# Nanobody variants against NrdH-redoxin

NrdH-redoxin is a small redox protein with a thioredoxin-like fold. The nanobody's site is an exposed edge of its β-sheet, together with the neighbouring loops and helices.

Target sequence: MSVTIYTTPTCQYCKMAKQYFQENNIDYTEYDVSENEEKRSEMVEKSGQMGVPVIDVEGQLIVGFDKSVVAEALESSEQTGEAEKQAEEQSASGESKAA

Starting nanobody: QVQLVESGGGLVQAGGSLRLSCAASGLTSSDYSTAWFRRAPGKEREFVAAINLRGGRTYYADSVKGRFTISRDHAKNTVSLQMNSLRPEDTAVYYCAAGSIIDVYRPYREENYKYWGQGTRVTVSA

The predicted pose of the binder on its target:
């Protein structure tokens, strides 16, 4: 699972988001857009705006931090993977697991 | 080729109800946000309601709270707008819009929505 967060050092909601990730053992990649112009441009292109935080959960882009919204995105990504695994395991006898 | 097709518009008397539907095709995932916007004659397009991925969080413009309800049917890949207690000022062309950006603070931003339907006309007579 891939989680990326775009931040600045003074952003309080960014700090809250990172604390949430840390408390829940969620691995993430952080880009400080105050010092990384390439990543700032990337964030603006993806989100259409300049504010932080911007959180990318497996391609789902979330502007701002809301614990329940981020949790839903994490669960959706995890449930999709689990559903695919469970569906494959629950398939009729003799079904190939080959792609 | 993403297509959004609105339906359910028409003429209704004040106090009446209509239910709009938005059918999406060409989206490769059900993980998108959907919103309704409207444009009254001579006015700028304005936000009406939005619903986040998988039927989670909903948002409403103050002018429609308590009267309109947005909902999603994941099985049919449709989003509906139930409009009750309609008023003449609700007369507008209503547009369905969809996008992959969830803006927690500003769900009303049109920039959040990449795909737009052609619109369906709602006329509310006095």
């Amino acid at each position: 699972m891939s989680v990326t967060i775009y931040t600045t050092p003074t952003c309080q909601y960014c700090k809250m988001a990172k604390q949430y990730f840390q408390e829940n053992n969620i691995d993430y990649t952080e880009y400080d857009v105050s010092e990384n112009e390439e990543k700032r441009s990337e964030m603006v292109e993806k989100s259409g705006q300049m504010g932080v935080p911007v959180i990318d959960v497996e391609g789902q882009l979330i502007v701002g931090f809301d614990k329940s919204v981020v949790a839903e995105a994490l669960e959706s990504s995890e449930q999709t993977g689990e559903a695919e695994k469970q569906a494959e395991e629950q398939s009729a006898s003799g079904e190939s697991k080959a792609a | 080729q993403v297509q959004l097709v609105e339906s359910g518009g028409g003429l209704v008397q004040a106090g009446g109800s209509l239910r709009l539907s938005c059918a999406a095709s060409g989206l490769t995932s059900s993980d998108y946000s959907t919103a309704w916007f409207r444009r009254a004659p001579g006015k700028e397009r304005e936000f009406v309601a939005a619903i986040n991925l998988r039927g989670g969080r909903t948002y409403y413009a103050d002018s429609v709270k308590g009267r309109f309800t947005i909902s999603r049917d994941h099985a049919k890949n449709t989003v509906s707008l139930q409009m009750n207690s309609l008023r003449p000022e609700d007369t507008a062309v209503y547009y369905c819009a969809a996008g992959s950006i969830i803006d927690v603070y500003r769900p009303y931003r049109e920039e959040n929505y990449k795909y737009w339907g052609q619109g369906t006309r709602v006329t509310v007579s006095a």

Numbering is sequential along each chain and follows no antibody scheme. Every structure and binding outcome here is computed, not measured.

At the start, CDR3 lies along the sheet edge, where Ile102 and Val104 make backbone hydrogen bonds to the target strand carrying Leu61 and Val63. Binder Tyr105 rests against target Tyr13 and Gly64, while binder Arg106 and Arg109 reach target Gln49. From CDR2, Arg57 forms a salt bridge with target Asp66. Each variant is made from, and compared with, the parent sequence, meaning the best design so far.

## 1. N52S

Predicted affinity increases with N52S in CDR2. Asn52 only grazes target Val69, whereas serine hydrogen-bonds to target Glu72. The backbones of binder Leu53 and Arg54 also gain bonds to that glutamate, suggesting that the smaller side chain lets the loop settle around it. The swap enters the parent sequence.

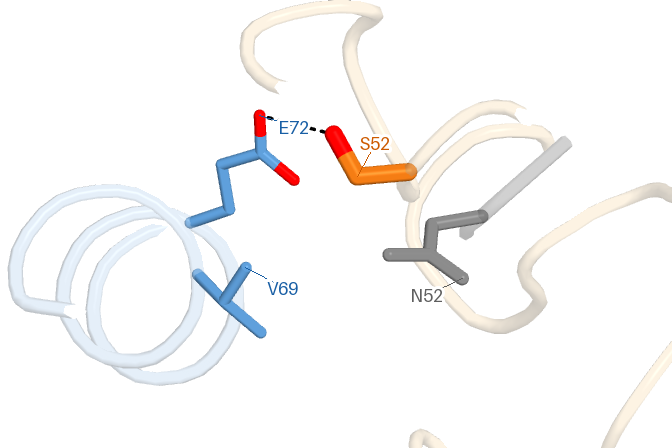
N52S beside target Val69 and Glu72, with the old side chain gray, the new one orange and target residues blue. Dashes in these pictures mark polar contacts in a single prediction; the text follows the consensus of the predictions, so the two can differ.

## 2. I101V and Y105D

Together, I101V and Y105D in CDR3 bring a large predicted loss. In the parent, Ile101 touches target Ser47 and Leu61, while Tyr105 lies against target Tyr13 and Gly64 and bonds to the Phe65 backbone. The variant cannot be placed reliably, so lost nonpolar packing is only a plausible explanation.

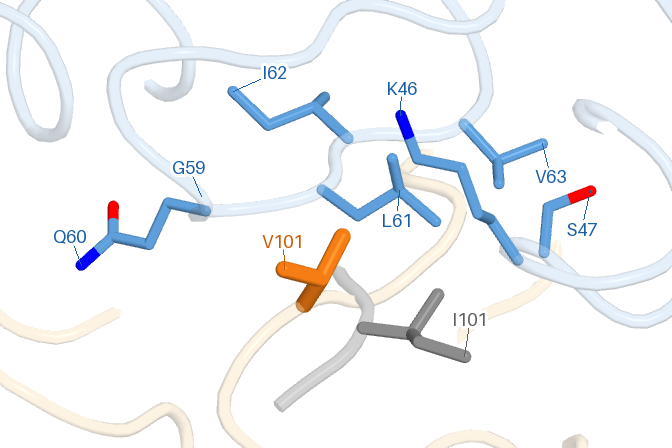
I101V overlaid on the parent's pose, near target Ser47 and Leu61.

## 3. R54K and D103W

The pair R54K and D103W is predicted to be very harmful. In CDR2, lysine keeps the contacts with target Glu72 but loses arginine's salt bridge to Glu75 and hydrogen bond to Gln79. In CDR3, tryptophan touches target Val63, as aspartate does, and adds Gln49. The pose shifts, perhaps to fit the bulky ring, and binder Ser52 and Leu53 lose their bonds to target Glu72.

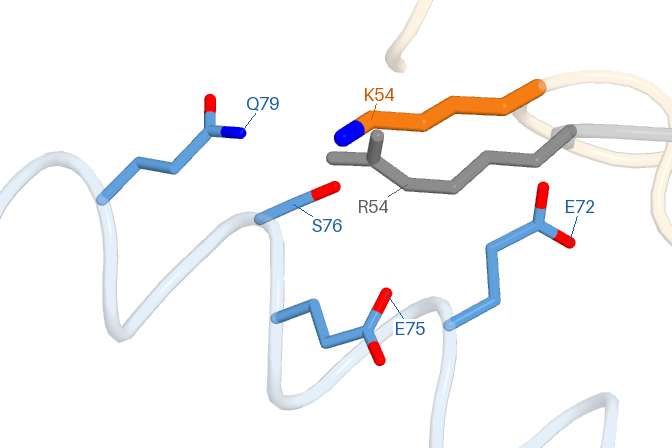
R54K with target Glu72, Glu75, Ser76 and Gln79.

## 4. S30Y and Y105L

With S30Y and Y105L, predicted affinity decreases. Position 30 in CDR1 hardly reaches the target with either side chain. Leu105 merely brushes target Val63, giving up tyrosine's contacts with Tyr13, Gly64 and Phe65. That looks the likelier cause, since leucine offers neither a flat ring nor a hydroxyl.

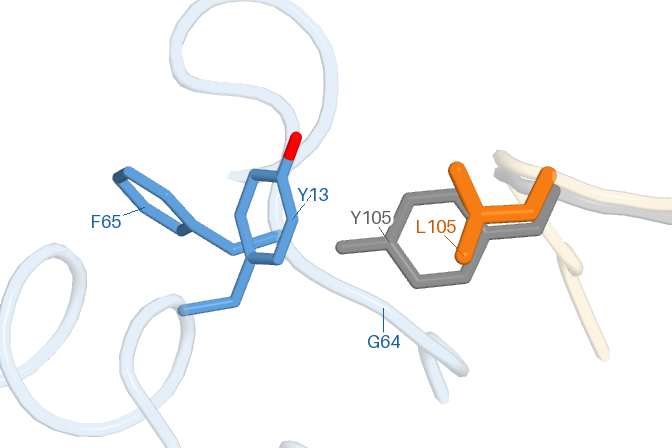
Y105L beside target Tyr13, Gly64 and Phe65.

## 5. S100R and N112L

S100R and N112L, both in CDR3, give a predicted gain. Ser100 only skims target Leu61, but Arg100 hydrogen-bonds to the target's Gly59 backbone and uses its own backbone to engage Gln60 and Leu61. Position 112 has no lasting target contact before or after, so the longer strand pairing probably explains the gain, though neither swap is tested alone. Both are carried forward.

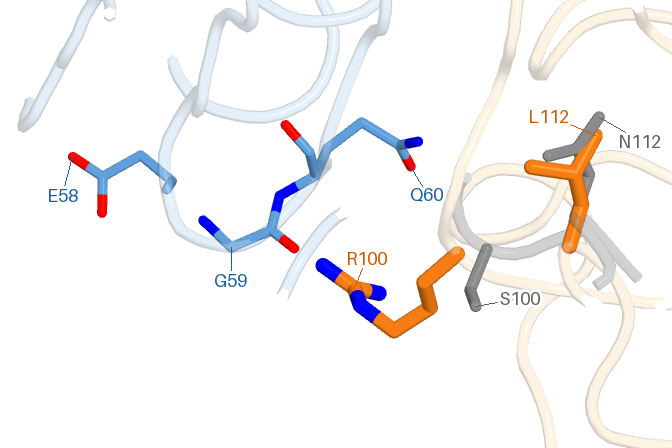
S100R and N112L with target Glu58, Gly59 and Gln60.

## 6. R54S and R100H

Combining R54S with R100H is computed to be unfavorable. Ser54 still touches target Glu72, but the backbone bond to it and the hydrogen bond to target Ser76 disappear. His100 makes only glancing contact with target Gln60 and Leu61. Both loops lose hydrogen bonds, so either swap could be responsible.

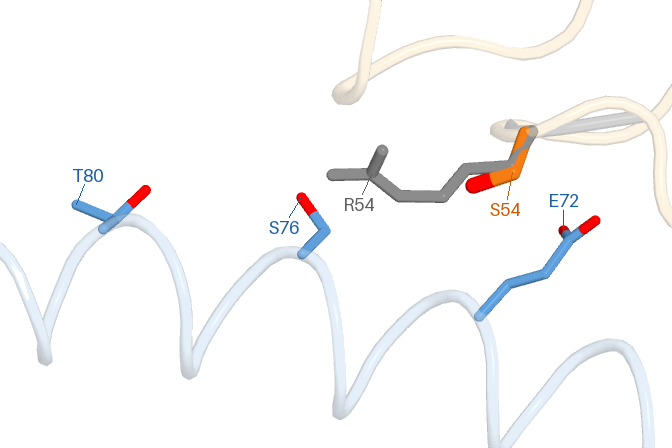
R54S near target Glu72, Ser76 and Thr80.

## 7. R109S

On its own, R109S lowers predicted affinity. Arg109 in CDR3 bonds to the backbone of target Ser47 and Gly48 and leans on Gln49, whereas serine makes no stable contact. This target loop appears to need a long hydrogen-bond donor to reach its carbonyls.

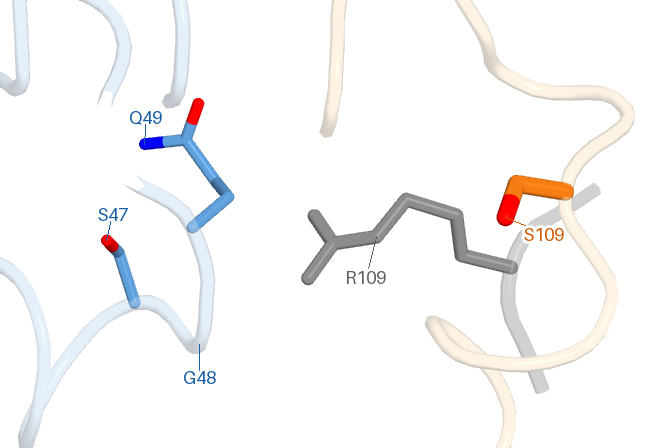
R109S beside target Ser47, Gly48 and Gln49.

## 8. R100A and V104M

Predicted affinity decreases sharply with R100A and V104M. Ala100 keeps the backbone pairing with target Leu61 but loses the bonds to Gly59 and Gln60. Met104 retains valine's contacts and adds target Ile62 and Phe65. The lost bonds, crowding by methionine, or both may outweigh that wider contact.

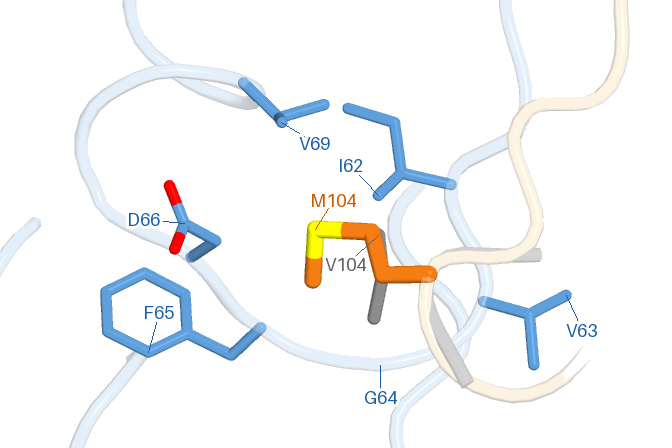
V104M among target Ile62, Gly64, Phe65, Asp66 and Val69.

## 9. I102E and V104M

I102E with V104M is computed to be strongly unfavorable. The parent's Ile102 and Val104 both pair with the target strand and pack against target Val69. No dependable pose emerges for the variant. Burying glutamate on this nonpolar patch would probably be costly, and methionine may contribute too.

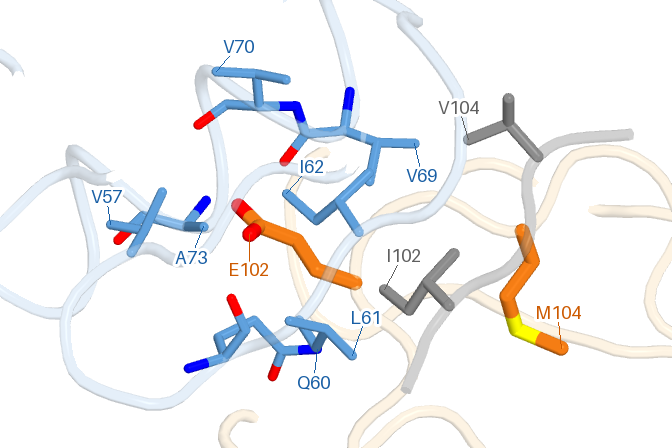
I102E and V104M superimposed on the parent's pose, near target Leu61, Ile62 and Val69.

## 10. R100D and Y105D

R100D and Y105D produce a large predicted loss. They replace the arginine that bonds to target Gly59, Gln60 and Leu61 and the ring that covers target Gly64. The new pose is too uncertain to interpret, but short, negative side chains seem poor substitutes against an already acidic target.

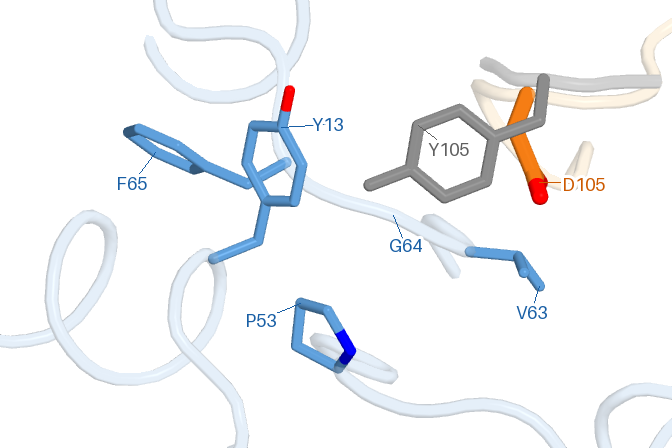
Y105D laid onto the parent's pose, beside target Tyr13, Gly64 and Phe65.

## 11. D31E and L53D

The swaps D31E and L53D are predicted to be very harmful. In CDR1, Asp31 scarcely meets target Gln60, and the longer glutamate comes close to target Glu84. In CDR2, Leu53 packs against target Gln60 and Ala73 and bonds to Glu72 through its backbone; aspartate instead puts a negative charge beside that glutamate. Repulsion and lost packing are the likely costs.

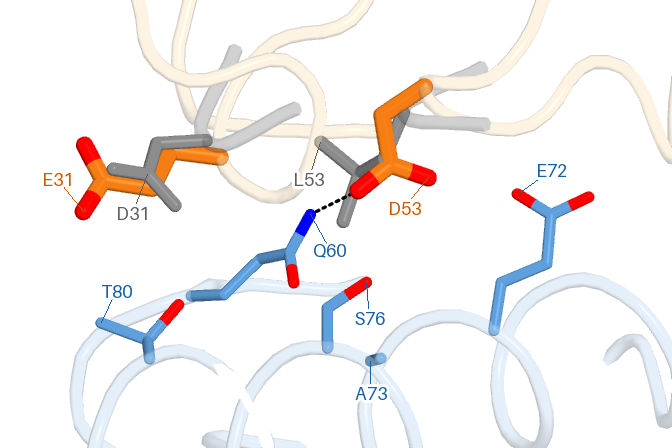
L53D and D31E with target Gln60, Glu72, Ala73 and Ser76.

## 12. S52D and R100G

Predicted affinity falls steeply with S52D and R100G. In the parent, Ser52 bonds to target Glu72 and Arg100 to the target's sheet edge. The variant has no trustworthy pose, but aspartate could repel the glutamate, and glycine could loosen the CDR3 backbone.

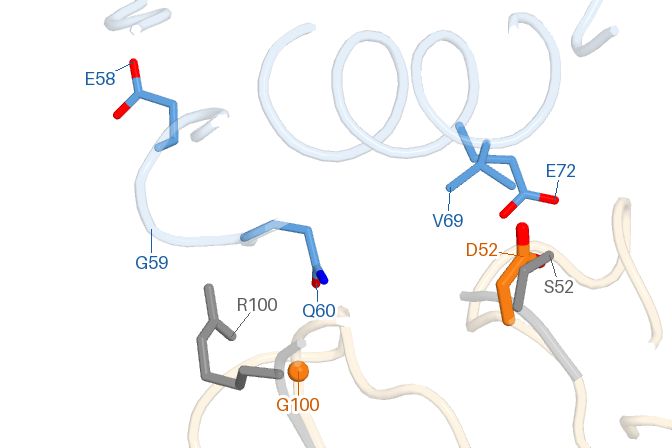
S52D and R100G overlaid on the parent's pose, with target Gly59, Gln60 and Glu72.

## 13. G56T and Y59W

G56T and Y59W in CDR2 are predicted to be helpful. Thr56 keeps glycine's backbone bond to target Glu72 and adds a side-chain hydrogen bond and packing there. Trp59 rests on target Val69, which tyrosine hardly reaches. Either addition could account for the gain, and both swaps join the parent sequence.

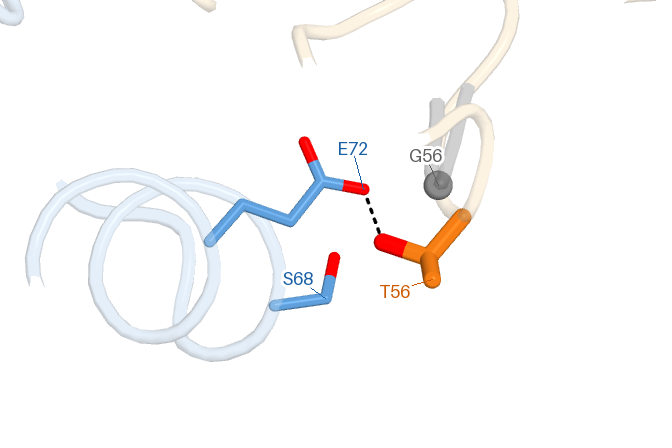
G56T beside target Ser68 and Glu72.

## 14. Y105S and R106I

Pairing Y105S with R106I gives a predicted loss. Tyrosine's contacts with target Gly64 and Phe65 vanish, as does arginine's hydrogen bond to target Gln49, and neither replacement holds a contact. Binder Arg109 also loses its bond to target Gly48. Serine is presumably too small, and isoleucine's side chain cannot donate a hydrogen bond.

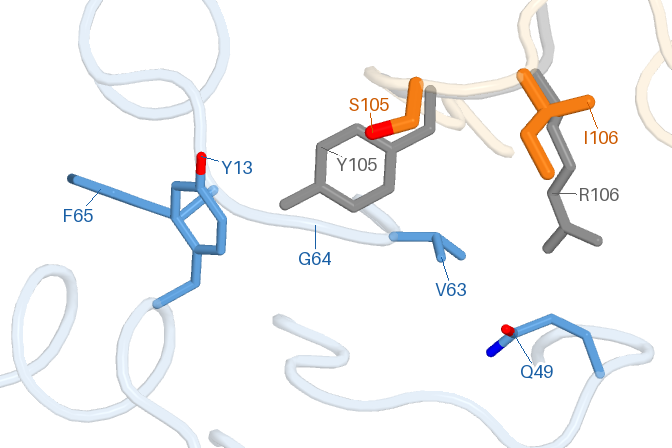
Y105S and R106I with target Tyr13, Gln49, Gly64 and Phe65.

## 15. D31H and R106T

D31H plus R106T is computed to be unfavorable. His31 packs against target Ser76 and Thr80, which aspartate only brushes, but Thr106 loses the bond to target Gln49. As in variant 14, removing Arg106 may be costly, although neither variant isolates it.

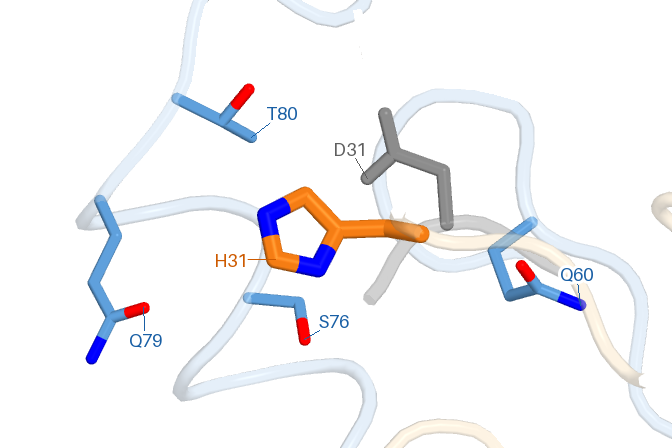
D31H near target Gln60, Ser76, Gln79 and Thr80.

## 16. R109D

Predicted affinity decreases with R109D. Aspartate keeps none of arginine's contacts with target Ser47, Gly48 and Gln49. Since neutral serine also gives a predicted loss here, the missing reach and donor groups probably matter more than the new negative charge.

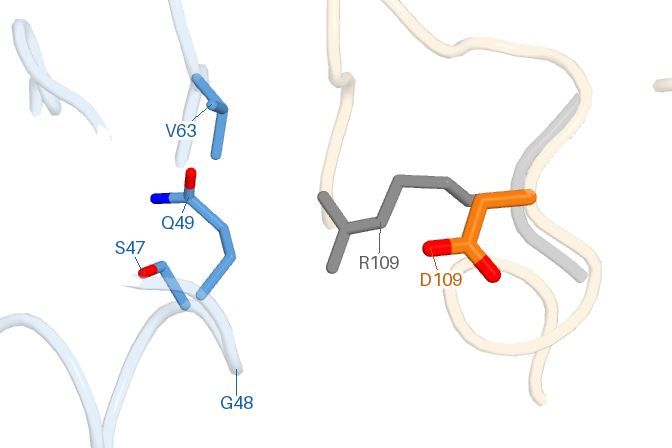
R109D with target Ser47, Gly48, Gln49 and Val63.

## 17. T56S and V104P

T56S and V104P together cause a large predicted loss. Ser56 preserves threonine's contacts with target Glu72. Pro104 touches target Asp66 and Val69 but loses valine's backbone bond to Val63, and binder Tyr105 and Arg109 also shed contacts. Proline lacks an amide hydrogen, so disrupted strand pairing is the likely cause.

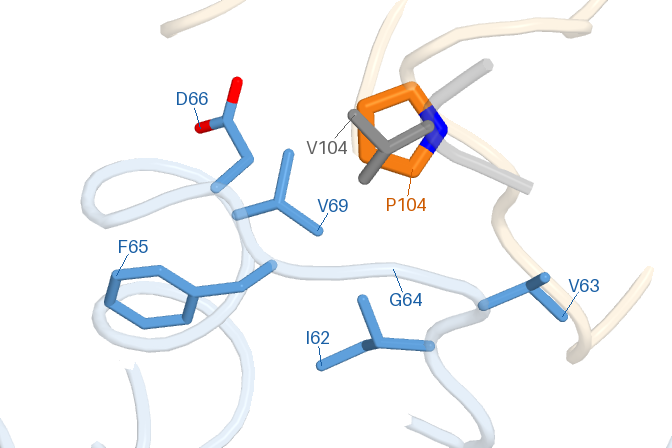
V104P beside target Val63, Gly64, Asp66 and Val69.

## 18. I102M and R106L

I102M with R106L is predicted to be very harmful. The parent's Ile102 pairs with target Leu61 and Val63 and touches Val69, while its Arg106 bonds to target Gln49. The variant's placement is unreliable, so new contacts cannot explain the result. Flexible methionine may support the strand less well than β-branched isoleucine, and leucine cannot replace arginine's hydrogen bond.

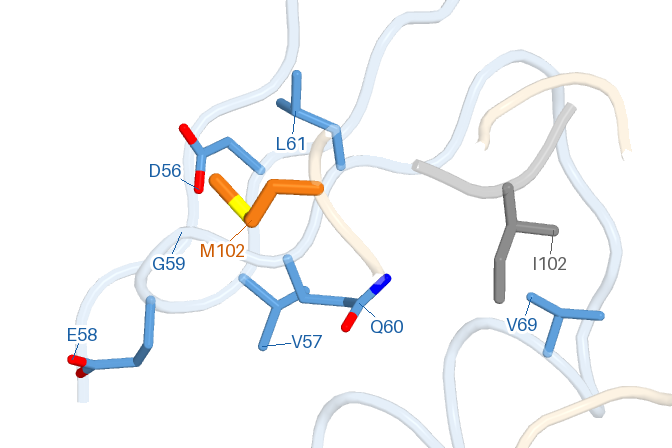
I102M superimposed on the parent's pose, near target Gln60, Leu61 and Val69.

## The final design

Variant 13 is the best overall. It carries N52S, G56T, Y59W, S100R and N112L, and its predicted affinity is far above that of the start, with a confidently modelled interface.

Final nanobody: QVQLVESGGGLVQAGGSLRLSCAASGLTSSDYSTAWFRRAPGKEREFVAAISLRGTRTWYADSVKGRFTISRDHAKNTVSLQMNSLRPEDTAVYYCAAGRIIDVYRPYREELYKYWGQGTRVTVSA

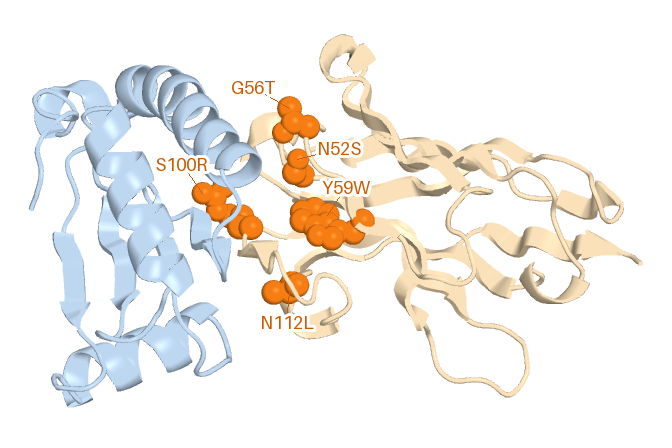
The whole final complex, with the target pale blue, the binder pale orange and side chains that differ from the start as orange spheres.

## What the target wants from a binder

The predictions favor a CDR3 that extends the target's sheet at Leu61 and Val63. On the binder, that means β-branched, nonpolar Ile102 and Val104, with arginine at 100. Further along, they favor tyrosine at 105 over target Gly64, and long donors, Arg106 and Arg109, facing the target loop from Ser47 to Gln49.

In CDR2, they favor surrounding target Glu72 with backbone amides and the small hydroxyl side chains of Ser52 and Thr56. Binder Leu53 and Trp59 supply nonpolar packing, while binder Arg54 and Arg57 meet target Glu75 and Asp66. Only positions 52 and 109 are tested by single swaps, so the other preferences are less certain.

The predictions argue against new acidic side chains at this interface, proline or methionine within the paired strand, and shortening the tyrosine and arginines that reach the target's loops.